# Side-chain swaps in a nanobody against a DUF503 protein

An arginine projecting from a helix lay at the heart of the modelled site on the target, a DUF503 domain-containing protein from candidate-phyla bacteria. The binder was a 121-residue nanobody, numbered here sequentially rather than by an antibody scheme. All structures and outcomes below were computed predictions, untested by experiment.

Target sequence: MRVATARITLRLPQTSSLKDKRRILKSLIARVKHEFNVSISEVDELDNRRMAVLGVAFVSNDGQLNQRVIHRLVALIGHDPEILVEDSQSEVF

Starting nanobody: QVQLVESGGGLVQPGGSLRLSCAASGIILVTSDAGWYRQAPGKQRELVARSEIPYKINYADSVKGRFTISRDNDKSTVYLQMNSLKPEDTAVYYCNIEYYNPRSGRFEDSWGQGTQVTVSS

In silico complex, binder last:
């Protein structure tokens, strides 16, 4: 059994308030949870209206599967026109 | 339910062009790998072009420089632009989508029914 994690850094260049940021992230997280069997939440930059860091975790027994899932998850996030994916780092424990 | 519908095939003269379309429903294309395969009578199905997430594109050597795979993620449609067609390109062309199924936790394939391309004088 392995736990795969990812740390995804986002920019939200058009967001005018923390309330706007939280609304955007709530919608994004719901879409990710609908399409992927993962745990996801905001884990850093909580007080920054122009940035967010999302933490992702899921159980896996295949490192190649982990990379494929993370790539598709990042592609879904980057498809949102209000979001720019700045960085994506993953680990397996 | 994933469904793939190919269109755009037909009869064309050598040197001509066709654009194949594959309309996908029941999946999110931006998170999927997509490709075109072909099968001529009496031959095995072979890869023509494949677009893999995040941005890898592969072509069969026989079509490089002549064919271009592309996608419109908002319309859930995959395209194959075929230029400089030759008689040896005659085949049934199949769309393939490989997607992640969150219920099974696995990558799964879906195939279209195929569209005929015939290149002859």
């Amino acid at each position: 059994m392995r736990v795969a994690t990812a740390r995804i850094t986002l920019r939200l260049p058009q967001t005018s308030s923390l309330k706007d940021k939280r609304r955007i992230l709530k919608s994004l997280i719901a879409r990710v949870k609908h399409e992927f069997n993962v745990s996801i939440s905001e884990v850093d930059e909580l007080d920054n209206r122009r940035m967010a860091v999302l933490g992702v975790a899921f159980v896996s027994n295949d490192g190649q599967l982990n990379q494929r899932v993370i790539h598709r998850l990042v592609a879904l996030i980057g498809h949102d026109p209000e979001i720019l994916v700045e960085d994506s780092q993953s680990e397996v424990f | 339910q994933v469904q793939l519908v190919e269109s755009g095939g037909g009869l064309v003269q050598p040197g001509g062009s066709l654009r194949l379309s594959c309309a996908a429903s029941g999946i999110i294309l931006v998170t999927s790998d997509a490709g075109w395969y072909r099968q001529a009578p009496g031959k095995q199905r072979e890869l023509v072009a494949r677009s893999e997430i995040p941005y890898k594109i592969n072509y069969a050597d026989s079509v490089k420089g002549r064919f271009t795979i592309s996608r419109d993620n908002d319309k859930s449609t995959v395209y194959l632009q075929m230029n400089s067609l030759k008689p040896e390109d005659t085949a049934v062309y199949y769309c393939n989508i490989e997607y992640y199924n969150p219920r099974s936790g696995r990558f799964e394939d879906s195939w279209g029914q195929g569209t005929q391309v015939t290149v002859s004088s």

That arginine, target Arg72, met all three binding loops (CDR1 to CDR3). Nearby, the target offered Arg68 and a nonpolar patch comprising Phe36, Leu65 and Val69. Each variant was built from and compared with the working design, the best so far.

## I53Y/P102Q/F107Q

Binder Ile53 in CDR2 rested on target His71 and Arg72. In CDR3, Pro102 touched target Glu35 and Phe36, while Phe107 covered target Leu65, Arg68, Val69 and Arg72. With these swaps, the binder was predicted to fall far short of the working design. No reliable pose emerged, and no single swap could be blamed.

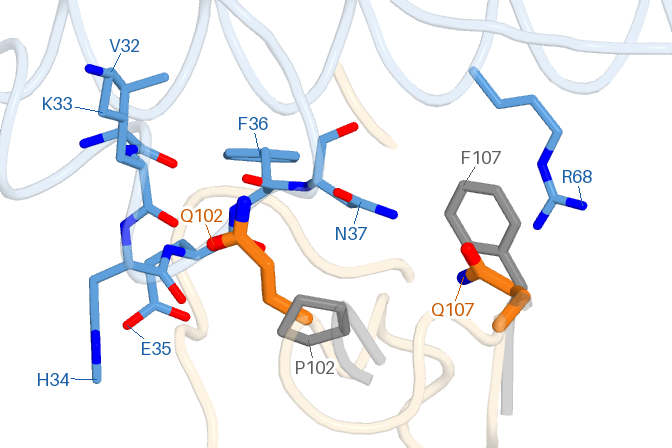
P102Q/F107Q overlaid on the earlier pose near target Glu35, Phe36 and Arg68, with old side chains gray, new ones orange and target residues blue. The close-ups each come from a single predicted structure, whose polar contacts are dashed; the text follows the consensus of the predictions, so the two can differ.

## Y100F/F107H

Binder Tyr100 in CDR3 lay against target Phe36 and Val69, sharing the latter with binder Phe107. The modelled interaction suffered greatly. The binding geometry was uncertain, though a polar histidine may have suited the nonpolar patch poorly.

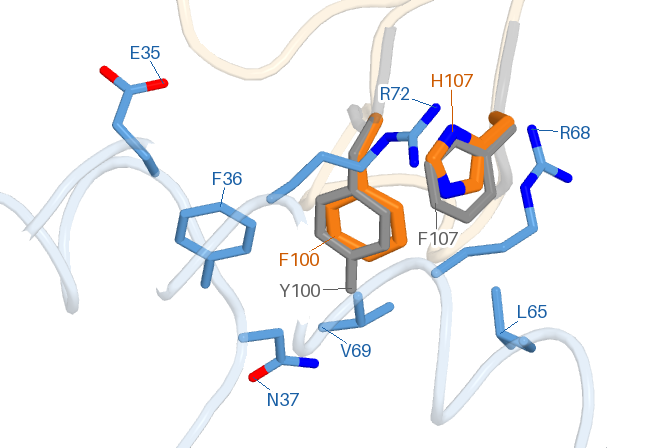
Y100F/F107H overlaid on the earlier pose near target Phe36, Leu65 and Val69.

## T31A

Binder Thr31 in CDR1 touched target Phe36, Arg72 and Leu76. The swap left predicted affinity about the same and was not kept. Alanine contacted Arg72 and made a backbone hydrogen bond to it, while binder Glu98 gained a salt bridge to that arginine, perhaps offsetting the lost packing.

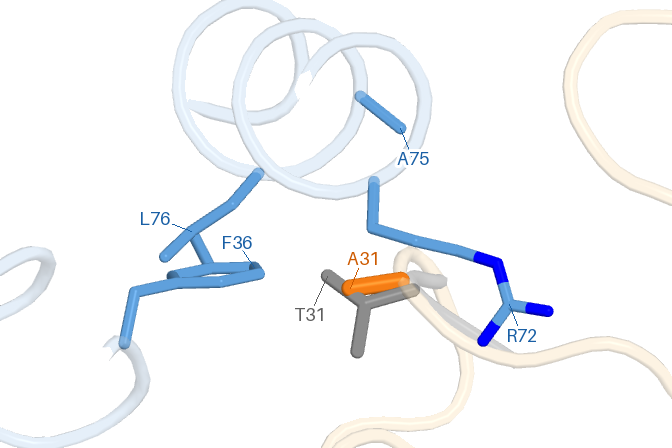
T31A beside target Phe36, Arg72 and Leu76.

## I28L/D33E/F107S

In CDR1, Ile28 touched target Glu35 and Leu76, and Asp33 formed a salt bridge with target Arg72. Swapping both along with binder Phe107 seemed to hurt predicted binding severely. The model could not place the variant reliably. Serine removed much nonpolar surface, one plausible cause among the three swaps.

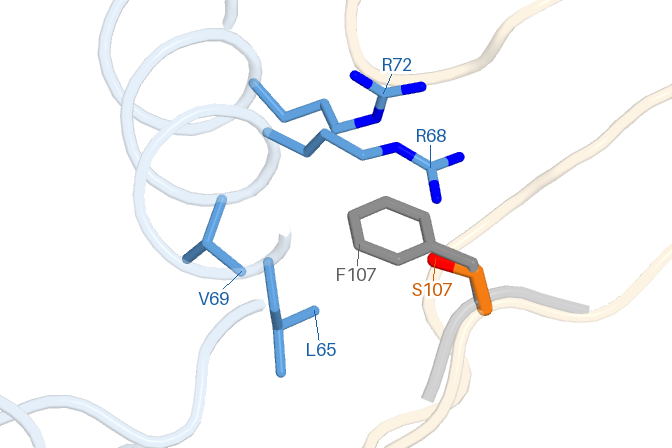
F107S overlaid on the earlier pose near target Leu65, Arg68, Val69 and Arg72.

## P102N

Binder Pro102 sat against target Glu35 and Phe36. With P102N in place, the binder was predicted to roughly match the working design, which was retained. Asparagine preserved both contacts and added a hydrogen bond to the backbone of target His34, whose value may have been cancelled by the cost of shedding water.

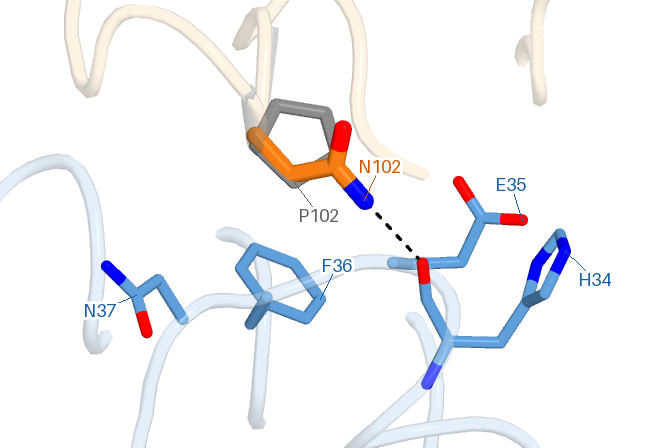
P102N beside target His34, Glu35 and Phe36.

## Y100H/F107Y

Binder Tyr100 and Phe107 together covered the target's nonpolar patch. The computed interaction suffered heavily, and no dependable pose was found. Both swaps placed new polar atoms on those rings' former contact surface, a possible cause.

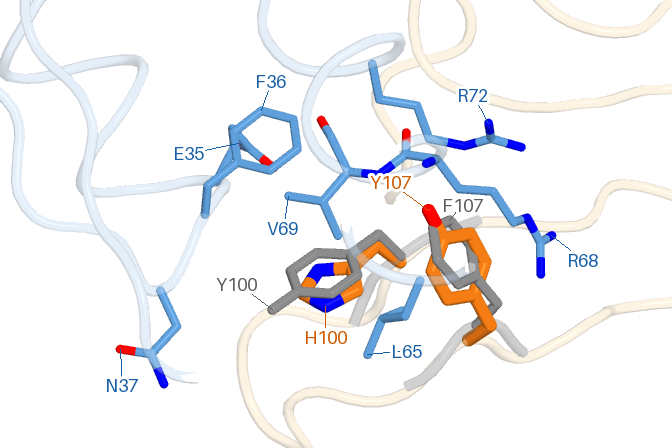
Y100H/F107Y overlaid on the earlier pose near target Phe36, Leu65 and Val69.

## D33F/P54G/Y100F

Binder Asp33 paired with target Arg72, binder Pro54 touched target His71, and binder Tyr100 met the nonpolar patch. The swaps sharply decreased predicted affinity and left the contacts unresolved. Losing the negative charge or loosening CDR2 with glycine could have contributed.

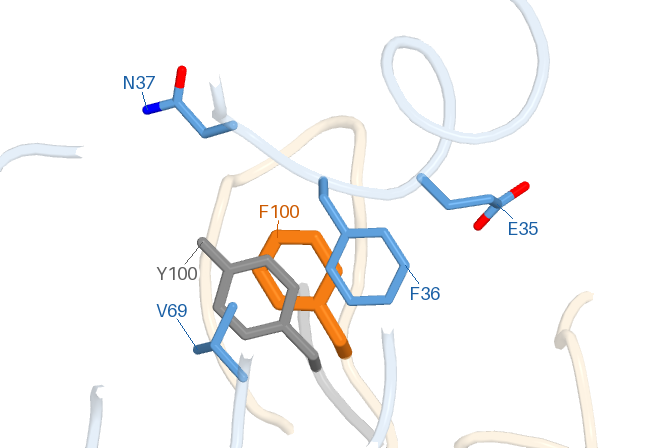
Y100F overlaid on the earlier pose near target Phe36 and Val69.

## F107M

Binder Phe107 lay across target Leu65, Arg68, Val69 and Arg72. F107M seemed binding-neutral in the model and was not adopted. Methionine held all those contacts except Val69, while binder Thr31 lost target Phe36. A flexible nonpolar chain could apparently stand in for the ring.

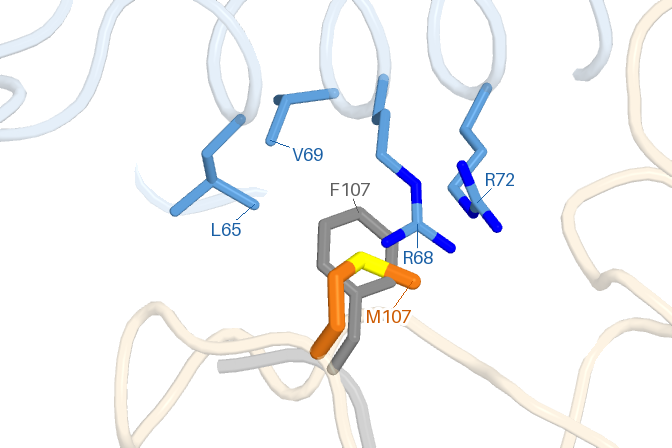
F107M beside target Leu65, Arg68, Val69 and Arg72.

## F107Y

This swap added only a hydroxyl to binder Phe107, on the same target helix. With F107Y in place, the binder was predicted to underperform the working design by a wide margin. No trustworthy pose remained. The hydroxyl may have been too polar or bulky here, and it could also have sufficed to undermine Y100H/F107Y.

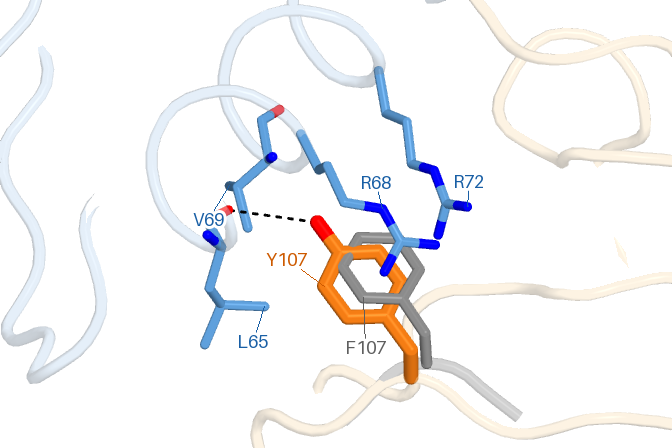
F107Y beside target Leu65, Arg68, Val69 and Arg72.

## I28Y/D33K/I53Y

Binder Ile28 touched target Glu35 and Leu76, while binder Asp33 and Ile53 both engaged target Arg72. The predicted interaction suffered badly, and the binder's placement was uncertain. Lysine probably faced repulsion from the arginine, although the larger tyrosines could also have interfered.

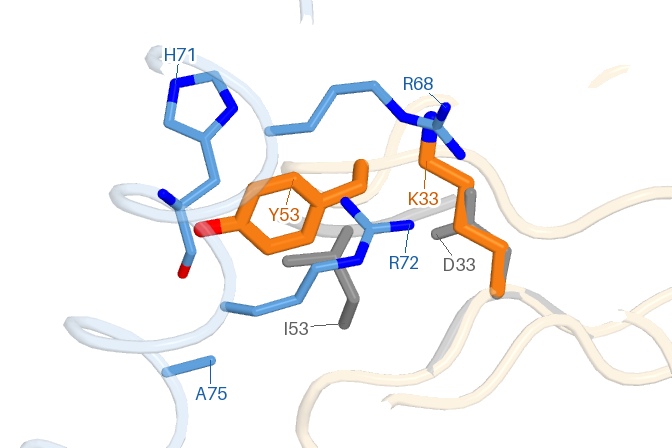
D33K/I53Y overlaid on the earlier pose near target Arg68, His71 and Arg72.

## Y100V

Binder Tyr100 leaned on target Phe36 and Val69. The swap hardly altered predicted affinity and was set aside. Valine only grazed target Glu35 and Arg72, and binder Pro102 lost target Phe36. Compensation may have come from a new salt bridge between binder Glu98 and target Arg72, and a backbone hydrogen bond between binder Arg103 and target Asn37.

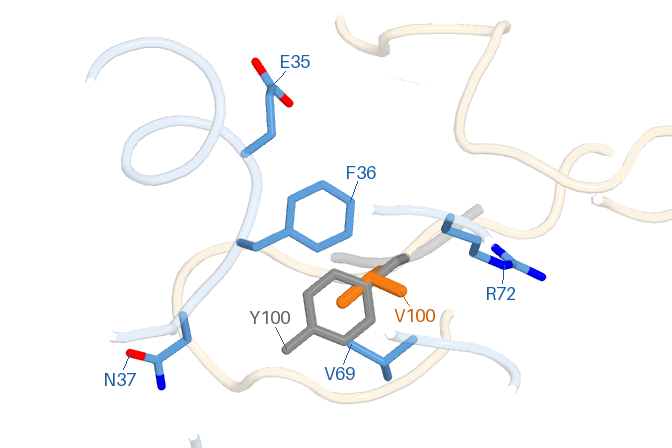
Y100V beside target Glu35, Phe36, Val69 and Arg72.

## E98P

Binder Glu98 in CDR3 formed a salt bridge with target Arg68. E98P seemed to hurt modelled binding greatly, leaving no credible pose. Proline removes the charge and constrains the backbone, and either effect could have been responsible.

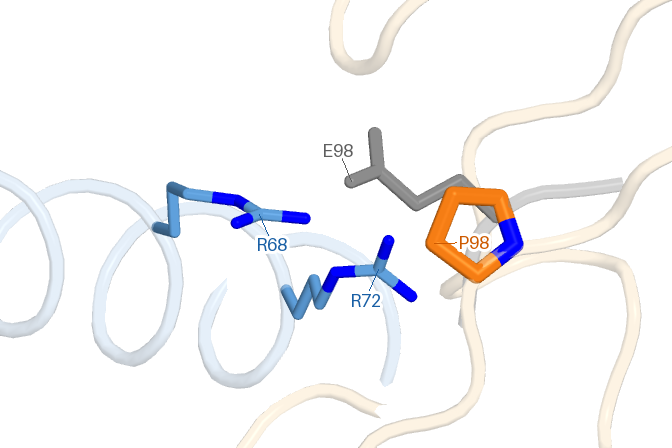
E98P beside target Arg68 and Arg72.

## Y100F

Binder Tyr100, against target Phe36 and Val69, lost only its hydroxyl. With Y100F in place, the binder was predicted to outperform the working design, and replaced it. Phenylalanine touched the same residues, so contacts alone did not explain the gain; a ring without a hydroxyl may have been easier to bury. The earlier losses involving Y100F therefore probably arose from the accompanying swaps.

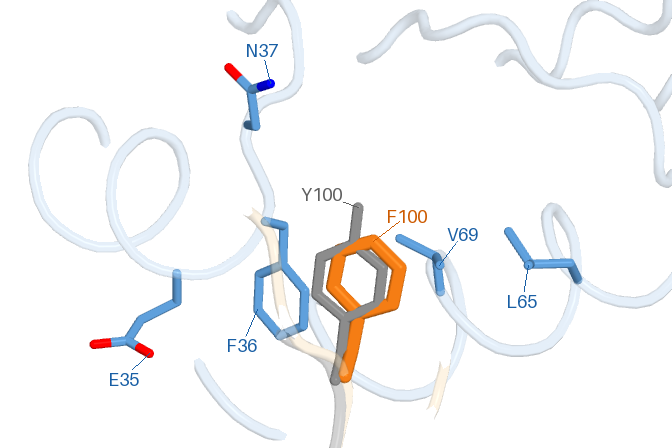
Y100F beside target Phe36, Leu65 and Val69.

## T31A/I53V

Binder Thr31 touched target Phe36 and Leu76, and binder Ile53 touched target His71. Both also lay against target Arg72 and now made backbone hydrogen bonds to it. The predicted interaction benefited, and both swaps were carried forward.

Ala31 and Val53 each contacted only Arg72, with alanine retaining its hydrogen bond. Binder Glu98 gained a salt bridge and a backbone hydrogen bond to that arginine, suggesting that smaller neighbours gave it better access. T31A had been neutral on the earlier background, but I53V was never tried alone, so credit remained unassigned.

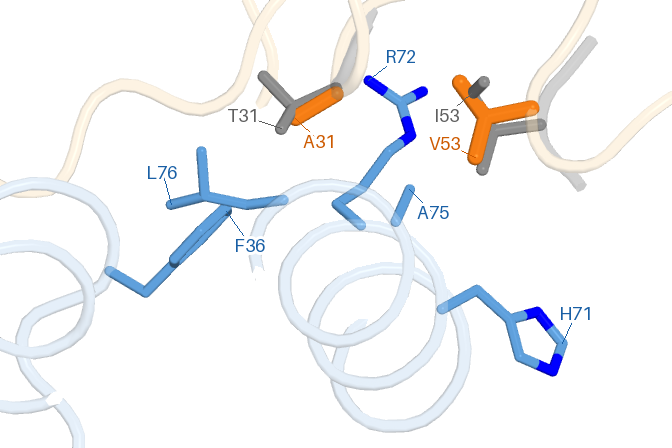
T31A/I53V beside target Phe36, His71, Arg72 and Leu76.

## I28V/P102I/F107L

Binder Ile28 touched target Glu35 and Leu76, binder Pro102 met target Glu35 and Phe36, and binder Phe107 covered the helix around target Val69. Together the swaps increased predicted affinity, and all entered the working design.

Val28 kept only target Glu35, and Leu107 kept target Leu65, Arg68 and Arg72. Ile102 preserved proline's contacts and reached target Asn37, as did binder Phe100, while binder Ala31 lost its hydrogen bond. Wider coverage of the target loop may have outweighed the losses, though no swap was isolated.

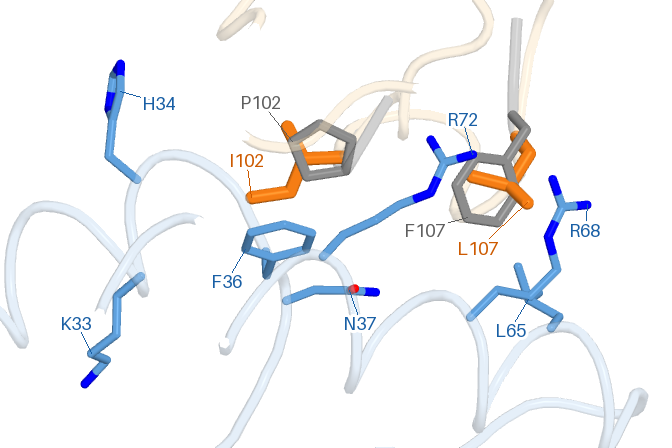
P102I/F107L beside target Phe36, Asn37, Leu65 and Arg68.

## S32N

Binder Ser32 in CDR1 only brushed target Arg72. S32N seemed to hurt predicted binding and was dropped. Asparagine hydrogen-bonded to that arginine and binder Phe100 reached target Leu65, but binder Ile102 lost target Glu35. These contacts did not clearly explain the decline.

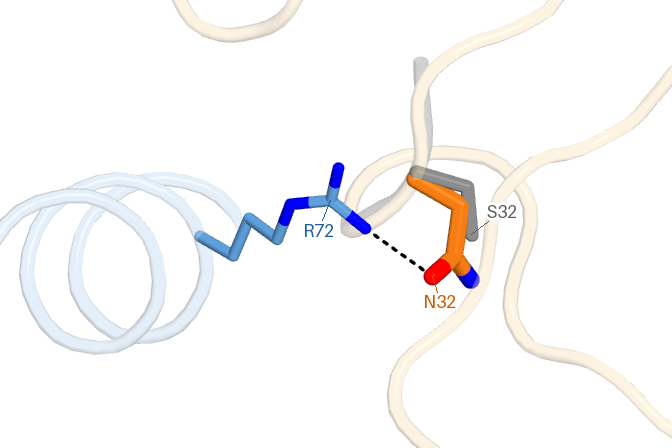
S32N beside target Arg72.

## V28Q/F100M

Binder Val28 touched target Glu35, and binder Phe100 now nestled against target Phe36, Asn37, Phe58 and Val69. With both swaps, the binder was predicted to trail far behind the working design.

Gln28 added target Leu76, while Met100 lost target Phe58. Binder Asp33 gained packing against target Arg72, and binder Ile102 traded target Glu35 for a backbone hydrogen bond to target Asn37. Lost aromatic packing was a possible cause, but valine had been tolerated in place of Tyr100, and the glutamine could also have been responsible.

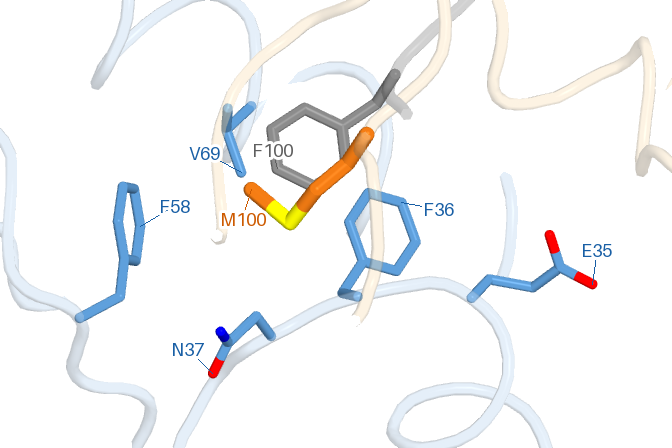
F100M beside target Phe36, Asn37, Phe58 and Val69.

## I28V/T31A/I53V/Y100F/P102I/F107L

The best design carried these six swaps. It was predicted to bind far better than the starting nanobody, with a confidently modelled interface.

Final nanobody: QVQLVESGGGLVQPGGSLRLSCAASGIVLVASDAGWYRQAPGKQRELVARSEVPYKINYADSVKGRFTISRDNDKSTVYLQMNSLKPEDTAVYYCNIEYFNIRSGRLEDSWGQGTQVTVSS

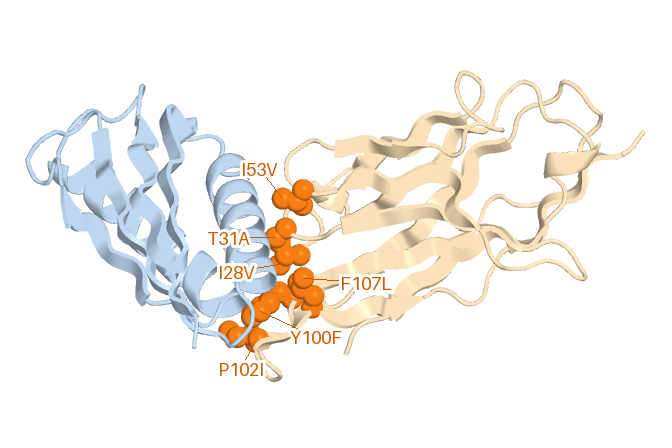
The final complex, with the target pale blue, the binder pale orange and the swapped side chains as orange spheres.

The predictions favored acidic residues at binder positions 33 and 98, each finally paired with both target Arg68 and Arg72, and small nonpolar neighbours at 31 and 53. They also favored a hydrophobic CDR3 face: phenylalanine at 100 against target Phe36, Phe58 and Val69, isoleucine at 102 along target Glu35 to Asn37, and leucine at 107, where phenylalanine and methionine also served. Binder Val28 against target Glu35, and binder Val30 and framework Asp74 against target His79, completed the interface. Of the retained swaps, only Y100F showed a predicted gain alone.

The predictions disfavored tyrosine at binder position 107, proline at 98 and asparagine at 32. Other polar residues at 107 and replacements of Asp33 also fared poorly, though only tried in combinations. An added hydrogen bond was not by itself a sign of better predicted binding.